# What a SpoVG-Family Protein Asks of a Nanobody

The target is a SpoVG family protein from Clostridia.

Target sequence: MNVGVKNLNLTNDPSNFTKAIGTICIEDVFHIEGVTVKRSKDDNIYVQLPQRAYIDKETQEKKYKDVCYPTNKELREQITKVVLESYYEKVKDREDLQEEAQKKTSKSVKSKSKKEEIIEEQEDEEVL

Starting nanobody, with residues numbered sequentially along the chain shown: EVQLVESGGGLVQAGGSLRLSCVASGIDSDRSYLAWYRQPPGNERDWVATIVRKYTSYADSVKGRFTVSRDNAKNTLYLQMNSLEPEDTATYYCWDFTNKIWGQGTLVTVSS

Modelled complex:
Amino acid sequence: MNVGVKNLNLTNDPSNFTKAIGTICIEDVFHIEGVTVKRSKDDNIYVQLPQRAYIDKETQEKKYKDVCYPTNKELREQITKVVLESYYEKVKDREDLQEEAQKKTSKSVKSKSKKEEIIEEQEDEEVL
Amino acid sequence: EVQLVESGGGLVQAGGSLRLSCVASGIDSDRSYLAWYRQPPGNERDWVATIVRKYTSYADSVKGRFTVSRDNAKNTLYLQMNSLEPEDTATYYCWDFTNKIWGQGTLVTVSS
């Protein structure tokens, strides 16, 4: 069964246990929105399908259950694989962009300092 | 150059444990994106576990039984496999997302 990621948007807050939210596509024709990538307290990264809240009649507690879910092991693992691969690719891309921005800022600082030194040398030569 | 060398595979009885190692060379440990994959006999290579910095993730079929970890001082990725099942029989590979390189693989056979 074909599973794809239509979109996956990283969250920005490091303290947020939800690390990404997005939409998957089954067989290129059926979308599931509200798929999340989450972090456990033990720093495990996992996929959660969309859920809805309900009140347990016996305990009166708010509980959650999946709105949709795979009925076989193979599809469940395919969803997990595809979403987590996309997640880690996007995390790497964000880190690469942050590194490029840091290098650009450092390079700009070096260029400014080099420019100032060159200007000062040229001005001294012309006065002298 | 990047090089990945797996070891620790072998024959183990169901319910047993095994620890795999992947020695990485030429990798910047601060930015390495490393994963374990496995290829069961006659099947395609499947994802097992990923470690990025301190964060880990697992395929549903191994969650709670397998633990991925790394030792940056030794440049080594580990896979601790507990409660092994015959379905875990496969060649296990180390993968580097950054350099797009595989190790040679180490065979794990789990007998009934």

Every structure and every binding effect described here is a computational prediction; none of it comes from laboratory measurement.

## 1. Ser57Ile

What happens when Ser57, a small polar residue in the binder's CDR2, becomes the larger, greasy isoleucine?

The candidate ranks far lower than the parent, which here is the starting design, and the parent stays in place. In the parent, the serine hydrogen-bonds to the target's Tyr88. With isoleucine, the model no longer settles on a reliable way for the two proteins to dock, so there are no new contacts to read. A likely reason is that isoleucine's hydrocarbon side chain cannot form the hydrogen bond that serine makes.

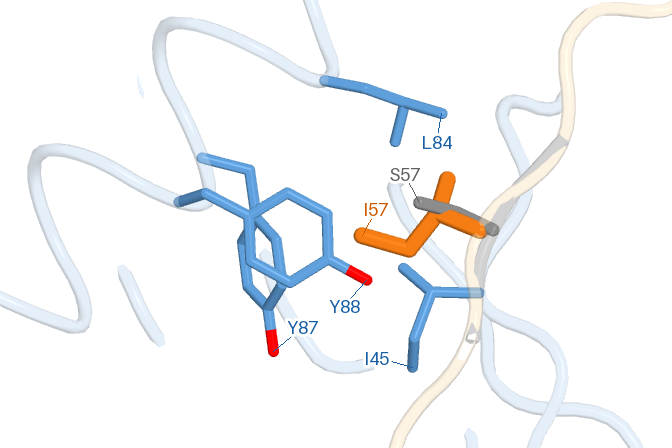
Close-up of Ser57Ile laid onto the parent's pose, with the old side chain in gray, the new one in orange, and target residues Ile45, Leu84, Tyr87 and Tyr88 in blue. These views use one predicted model apiece and draw its polar contacts as dashes; only those that persist from model to model count as bonds in the text.

## 2. Tyr33Ala

Can the binder do without the large side chain of Tyr33, in CDR1, if alanine takes its place?

This substitution is predicted to diminish binding severely, so the starting design remains the parent. Tyr33 lies against the target's Lys92 and hydrogen-bonds to its Glu95. Once it is cut back to alanine, the predicted complex loses its definition and no replacement contacts can be trusted. Alanine has neither the ring nor the hydroxyl, which probably leaves this part of the target's helix poorly covered.

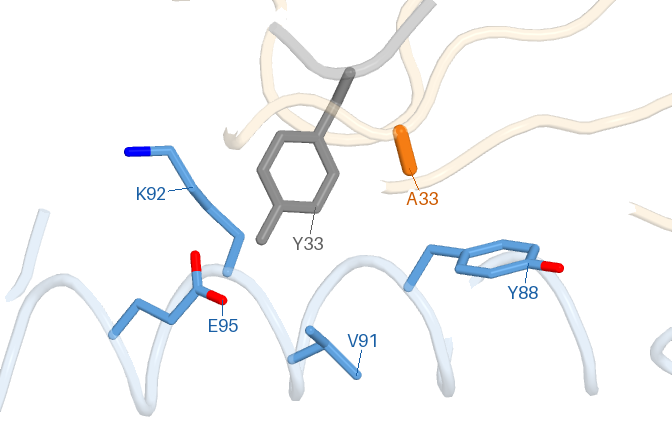
Close-up of Tyr33Ala with target residues Tyr88, Val91, Lys92 and Glu95.

## 3. Arg31Lys

Arg31 in CDR1 carries a positive charge, and so does lysine; does it matter which of the two sits there?

It does: the candidate ranks higher, and the design with Lys31 becomes the new parent. The old arginine forms a salt bridge with the target's Glu99, and the new lysine forms the same one. Elsewhere, the binder's Tyr33 now also packs against the target's Glu95. Keeping the positive charge opposite a glutamate explains why the exchange is tolerated, but the contacts do not fully show why lysine comes out ahead.

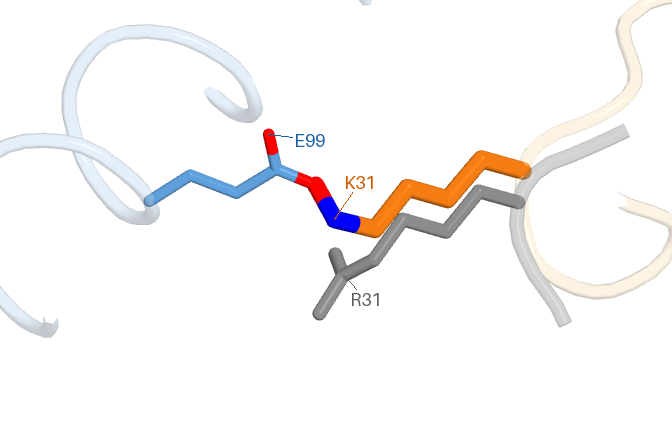
Close-up of Arg31Lys with target residue Glu99.

## 4. Lys54Arg

What if the opposite exchange, lysine to arginine, is made at position 54 in CDR2?

The modelled interface is essentially unchanged, and the candidate ranks level with the parent, which is kept. Lys54 packs against the target's Asp43 and forms a salt bridge with it. Arg54 does both as well. Either residue brings a positive charge to an acidic partner, which is probably why the model hardly distinguishes them.

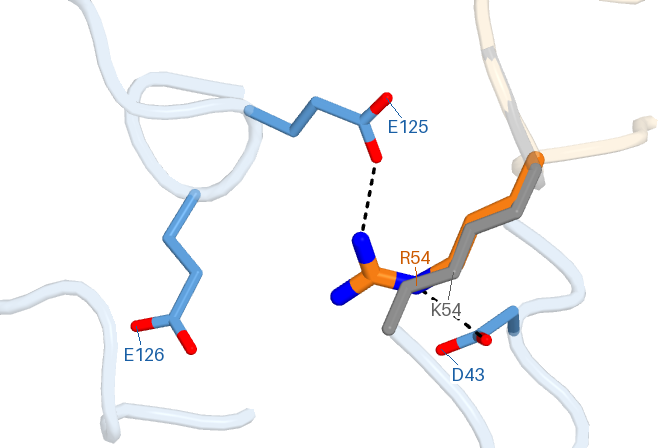
Close-up of Lys54Arg with target residues Asp43, Glu125 and Glu126.

## 5. Tyr33Phe

Phenylalanine is tyrosine without the hydroxyl, so how much does that one group matter at position 33 in CDR1?

A great deal, in this parent: predicted affinity falls sharply, and the substitution is not carried forward. Tyr33 packs against the target's Tyr88, Val91, Lys92 and Glu95, and hydrogen-bonds to Glu95. Phenylalanine keeps the aromatic ring, yet the model cannot place the candidate on the target with any assurance. The missing hydroxyl, and with it the hydrogen bond to Glu95, is the likeliest cause.

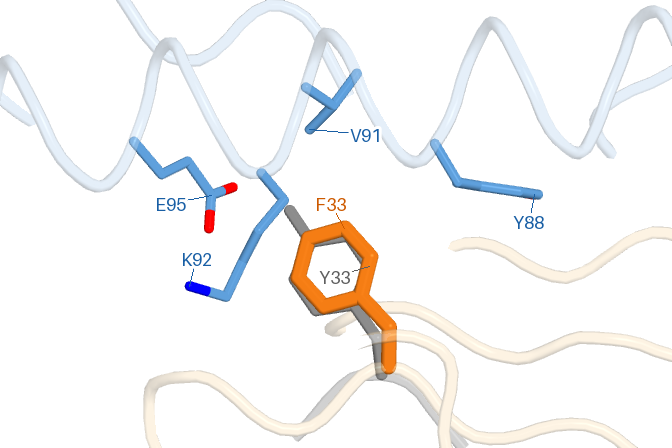
Close-up of Tyr33Phe with target residues Tyr88, Val91, Lys92 and Glu95.

## 6. Tyr55His

Could histidine, a smaller and more polar ring, stand in for Tyr55 in CDR2?

The candidate ranks far lower, and the Lys31 design stays as the parent. Tyr55 spreads over the target's Arg39, Asp43 and Ile45, on the strand side of the site. With histidine there, the docking prediction becomes too uncertain to show what remains of those contacts. The smaller ring probably covers this mixed patch less well than tyrosine does.

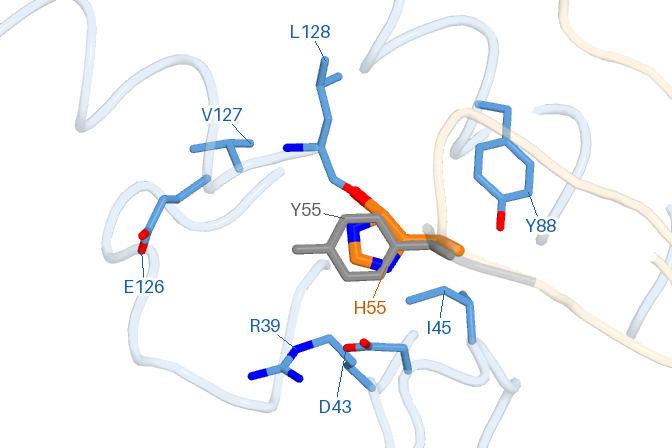
Close-up of Tyr55His with target residues Arg39, Asp43, Ile45, Tyr88, Glu126, Val127 and Leu128.

## 7. Thr50Glu

What does a negative charge do at position 50 in CDR2, where the parent has a neutral threonine?

The modelled interface deteriorates badly, so Thr50 is retained. In the parent, this threonine packs against the ring of the target's Tyr88. The glutamate version yields no dependable arrangement of the two chains. Glutamate is larger and charged, and a contact with an aromatic ring offers that charge no evident partner, which may be why it fares so poorly.

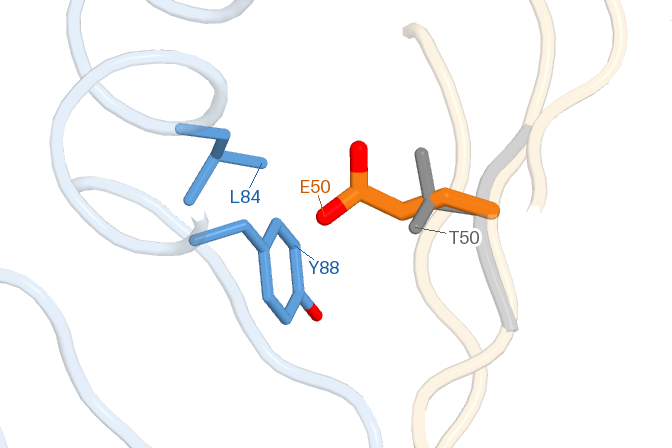
Close-up of Thr50Glu laid onto the parent's pose, with target residues Leu84 and Tyr88.

## 8. Arg53Asp

What follows if the charge of Arg53, in CDR2, is reversed by putting aspartate there?

The substitution is predicted to diminish binding by a wide margin, and the parent does not change. Arg53 forms a salt bridge with the target's Glu95. Aspartate cannot do so, and the model finds no convincing pose for the candidate. Two negative charges would now face each other where opposite charges had paired, and the resulting repulsion is a plausible reason for the loss.

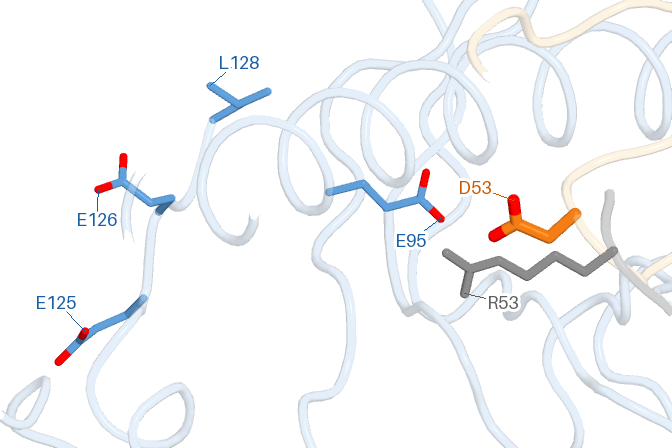
Close-up of Arg53Asp with target residues Glu95, Glu125, Glu126 and Leu128.

## 9. Phe97Tyr

Phe97 sits in CDR3; what does adding a hydroxyl to its ring do?

The candidate ranks lower, a plain drop though not a collapse, and Phe97 stays. The phenylalanine packs against the target's Tyr88 and Glu89, whereas the tyrosine makes little more than glancing contact with Glu85. Other parts of the interface shift too: the binder's Asp46 gains a salt bridge with the target's Lys81, while its Ser57 loses a hydrogen bond to the backbone of Ile45. The added polar group may suit this packing position less well, though the wider rearrangement makes the cause hard to pin down.

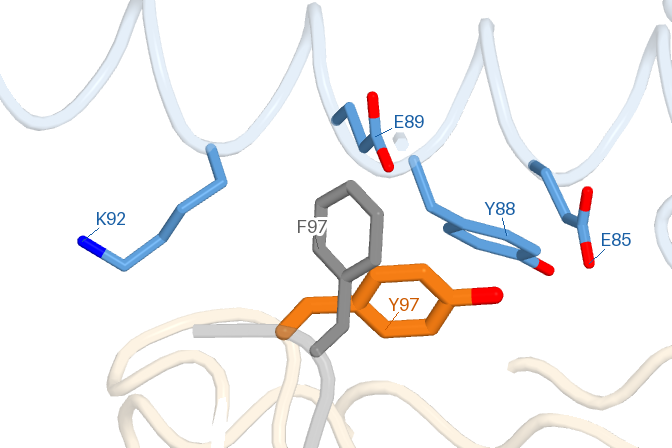
Close-up of Phe97Tyr with target residues Glu85, Tyr88, Glu89 and Lys92.

## 10. Phe97Gln

And if the aromatic ring of Phe97 is removed altogether, with polar glutamine in its place?

Predicted affinity falls heavily, and the parent again keeps its phenylalanine. The contacts at stake are the same, namely packing against the target's Tyr88 and Glu89. This time the model gives no trustworthy complex from which to read the glutamine's surroundings. Glutamine is polar and has no ring, so it is probably a poor substitute for a residue whose modelled role is to pack.

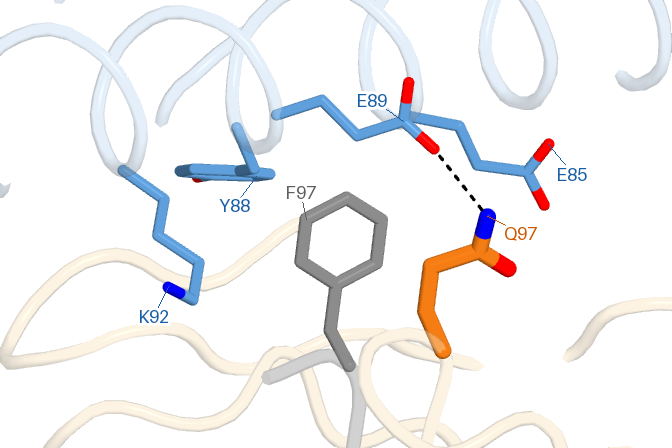
Close-up of Phe97Gln with target residues Glu85, Tyr88, Glu89 and Lys92.

## 11. Val52Phe

Val52 is a modest hydrophobic residue in CDR2; does the larger, aromatic phenylalanine serve better there?

The candidate ranks far below the parent, so Val52 remains for now. The valine packs against the target's Tyr88. With phenylalanine, the predicted placement of the binder is no longer secure, and its contacts cannot be interpreted. The extra ring adds bulk but no polar group, and bulk alone does not seem to help at this position.

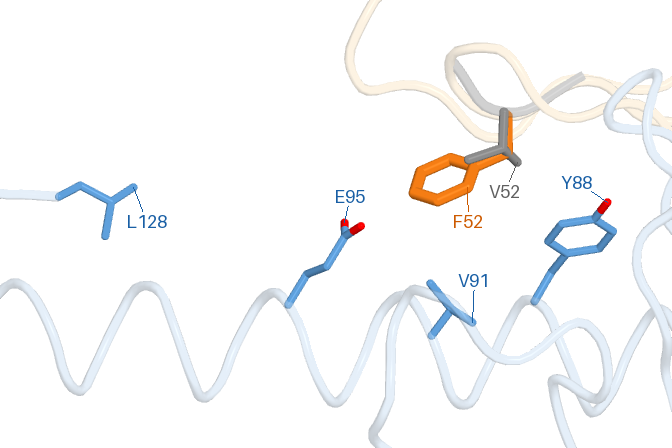
Close-up of Val52Phe with target residues Tyr88, Val91, Glu95 and Leu128.

## 12. Tyr33Val

Would valine, small and hydrophobic, work at position 33 in CDR1?

In this parent the modelled interface deteriorates severely, and Tyr33 is kept. That tyrosine packs against the target's Tyr88, Val91, Lys92 and Glu95, with a hydrogen bond to Glu95 as well. The valine candidate gives no clear picture of how the proteins would meet. Valine is smaller and cannot make the hydrogen bond, so it probably gives up both parts of tyrosine's role.

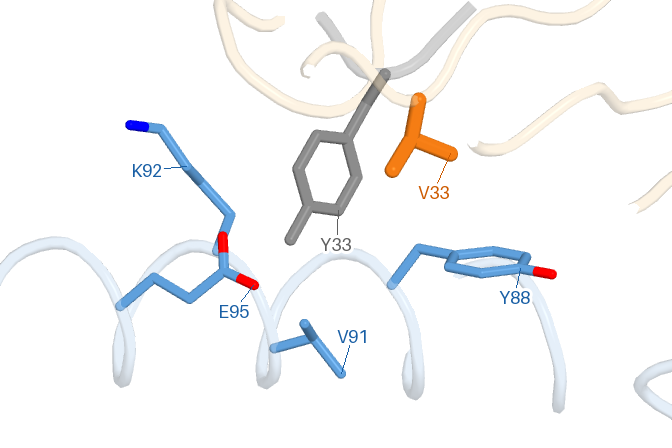
Close-up of Tyr33Val with target residues Tyr88, Val91, Lys92 and Glu95.

## 13. Thr56Ile

What changes when Thr56 in CDR2 swaps its hydroxyl-bearing side chain for isoleucine's hydrocarbon one?

The substitution is predicted to diminish binding strongly, and it is set aside. Thr56 is held to the target by backbone-to-backbone hydrogen bonds with Asp43 and Ile45, and it also hydrogen-bonds to Asn44. For the isoleucine version, the model commits to no single binding arrangement. Isoleucine's side chain cannot hydrogen-bond, so losing the link to Asn44 is one plausible contributor.

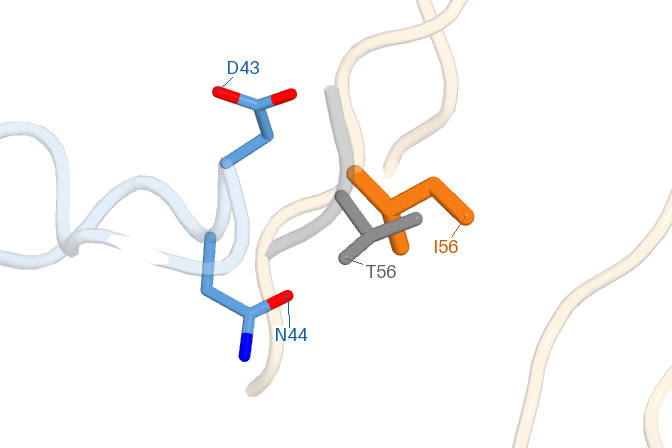
Close-up of Thr56Ile with target residues Asp43 and Asn44.

## 14. Val52Tyr

What if position 52 in CDR2 receives tyrosine, an aromatic residue with a hydroxyl?

The candidate ranks higher, and the design carrying both Lys31 and Tyr52 becomes the new parent. Val52 reached only the target's Tyr88. Tyr52 packs against Tyr88, Val91, Lys92 and Glu95, and hydrogen-bonds to Glu95. Meanwhile the binder's Tyr33 gives up its packing on Val91 and Lys92 and its own hydrogen bond to Glu95, so the new tyrosine largely takes over that work. Since phenylalanine fared so badly here, the hydroxyl is probably important to the gain.

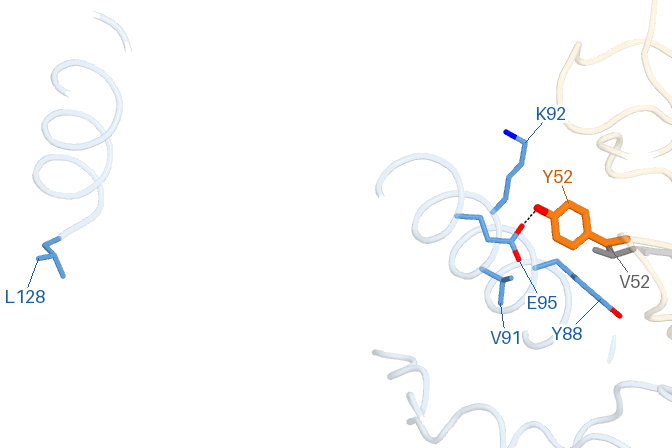
Close-up of Val52Tyr with target residues Tyr88, Val91, Lys92, Glu95 and Leu128.

## 15. Tyr55Ile

Can a hydrophobic side chain without a ring replace Tyr55 in CDR2?

Predicted affinity falls far below the parent's, and Tyr55 stays. As before, the tyrosine packs against the target's Arg39, Asp43 and Ile45. Isoleucine leaves the model without a firm answer about how the binder sits. It is smaller than tyrosine and wholly nonpolar, which probably makes it a poor match for a patch that includes two charged residues.

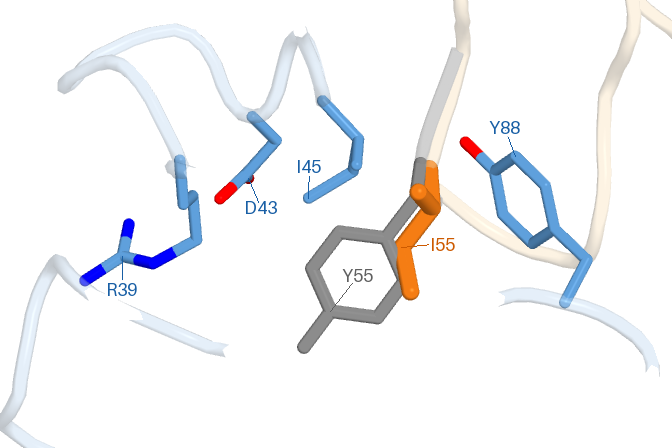
Close-up of Tyr55Ile laid onto the parent's pose, with target residues Arg39, Asp43, Ile45 and Tyr88.

## 16. Tyr33Ile

With Tyr52 now in the parent, what does isoleucine do at position 33 in CDR1?

The modelled interface improves, and the design with Lys31, Ile33 and Tyr52 becomes the parent. Tyr33 had been left packing against the target's Tyr88 alone, whereas Ile33 packs against Tyr88, Glu89 and Lys92. Around it, the binder's Lys31 gains a hydrogen bond from its backbone to Lys92, Phe97 packs against Glu85, and Lys100 forms a salt bridge with Glu89; Asp60 loses its packing on Arg76. With Tyr52 already bonded to Glu95, position 33 probably no longer needs a hydroxyl, leaving room for a purely hydrophobic residue.

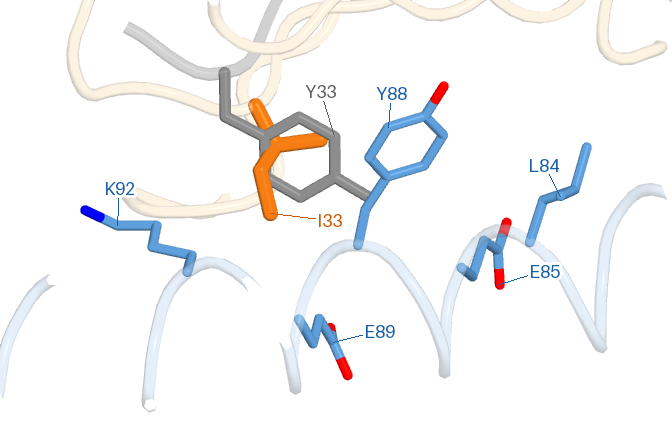
Close-up of Tyr33Ile with target residues Leu84, Glu85, Tyr88, Glu89 and Lys92.

## 17. Ser57Asp

Does Ser57 in CDR2 tolerate aspartate, which is polar but negatively charged?

The candidate ranks far lower, and the parent is unchanged. Ser57 hydrogen-bonds to the target's Tyr88 and to the backbone of Ile45, and it also packs against Tyr88. With aspartate, the model loses its grip on the complex and shows no reliable substitute for these contacts. Aspartate is polar, but it is also bulkier than serine and charged, and either difference could be at fault.

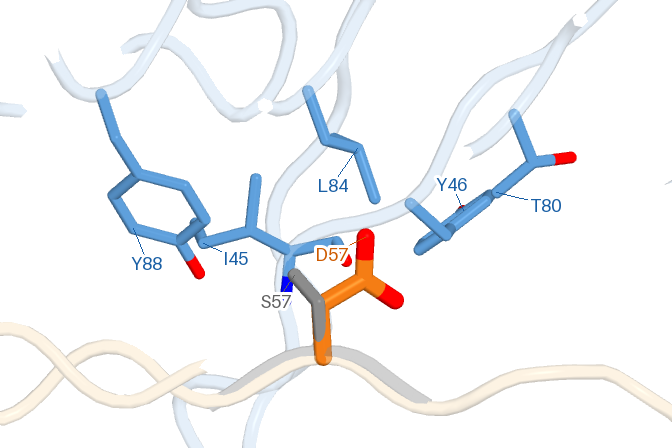
Close-up of Ser57Asp laid onto the parent's pose, with target residues Ile45, Tyr46, Thr80, Leu84 and Tyr88.

## 18. Lys54Arg

Does the exchange of Lys54 for arginine in CDR2 play out differently now that positions 31, 33 and 52 have changed?

It ranks about even with the parent once more, so Lys54 is kept. Lysine and arginine alike pack against the target's Asp43 and form a salt bridge with it. The preserved positive charge probably accounts for the near tie, whatever the changes elsewhere in the binder.

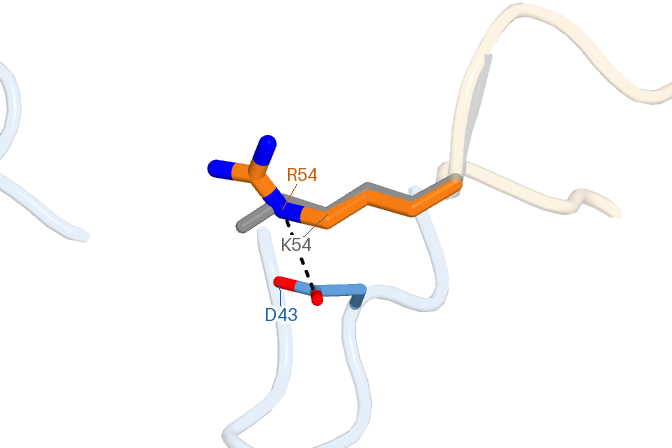
Close-up of Lys54Arg with target residue Asp43.

## Where does the design end up?

The best design overall is the one reached with Tyr33Ile. It differs from the start by Arg31Lys, Tyr33Ile and Val52Tyr, and it ranks far higher than the starting nanobody, with a modelled interface that is now confidently predicted.

Final sequence: EVQLVESGGGLVQAGGSLRLSCVASGIDSDKSILAWYRQPPGNERDWVATIYRKYTSYADSVKGRFTVSRDNAKNTLYLQMNSLEPEDTATYYCWDFTNKIWGQGTLVTVSS

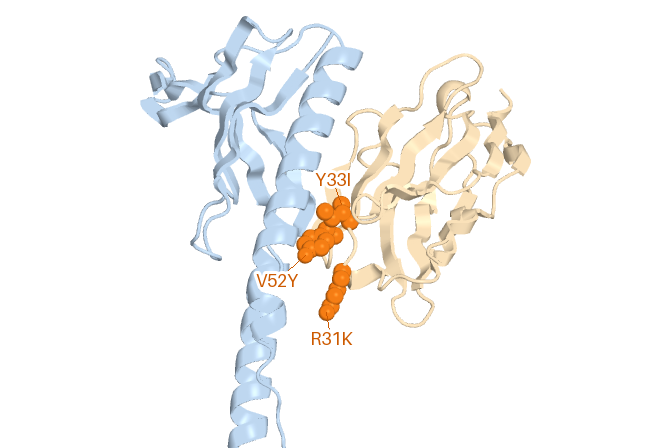
The whole final complex, with the target in pale blue, the binder in pale orange, and the side chains that differ from the start shown as orange spheres.

## What does this target want from a binder?

The predictions favor a binder that brings positive charge to the target's acidic residues. Position 31 works with arginine and better with lysine, facing Glu99. Position 53 favors arginine opposite Glu95, and reversing its charge is heavily penalized. Position 54 accepts lysine or arginine equally, opposite Asp43.

Around the target's Tyr88, the chemistry is more particular. Position 52 favors tyrosine, which combines broad packing with a hydrogen bond to Glu95; phenylalanine did poorly there, though it was tried only while Tyr33 was still present. Position 33 depends on its neighbor. With Val52, it needs tyrosine, and alanine, phenylalanine and valine all fail; with Tyr52, isoleucine is better. Whether those other residues would also recover beside Tyr52 is untested.

Position 97 favors phenylalanine over tyrosine, and strongly over glutamine. Position 55 wants tyrosine against Arg39, Asp43 and Ile45, since neither histidine nor isoleucine replaces it. Positions 50, 56 and 57 favor the small, hydroxyl-bearing residues already present: glutamate fails at 50, isoleucine at 56, and both isoleucine and aspartate at 57.

The framework residues Tyr37, Trp47 and Ser61 also make modelled contacts, but no substitution tested them. What to avoid, then, is negative charge at positions 50, 53 and 57, loss of the tyrosine at 55, and judging position 33 without first checking what occupies position 52.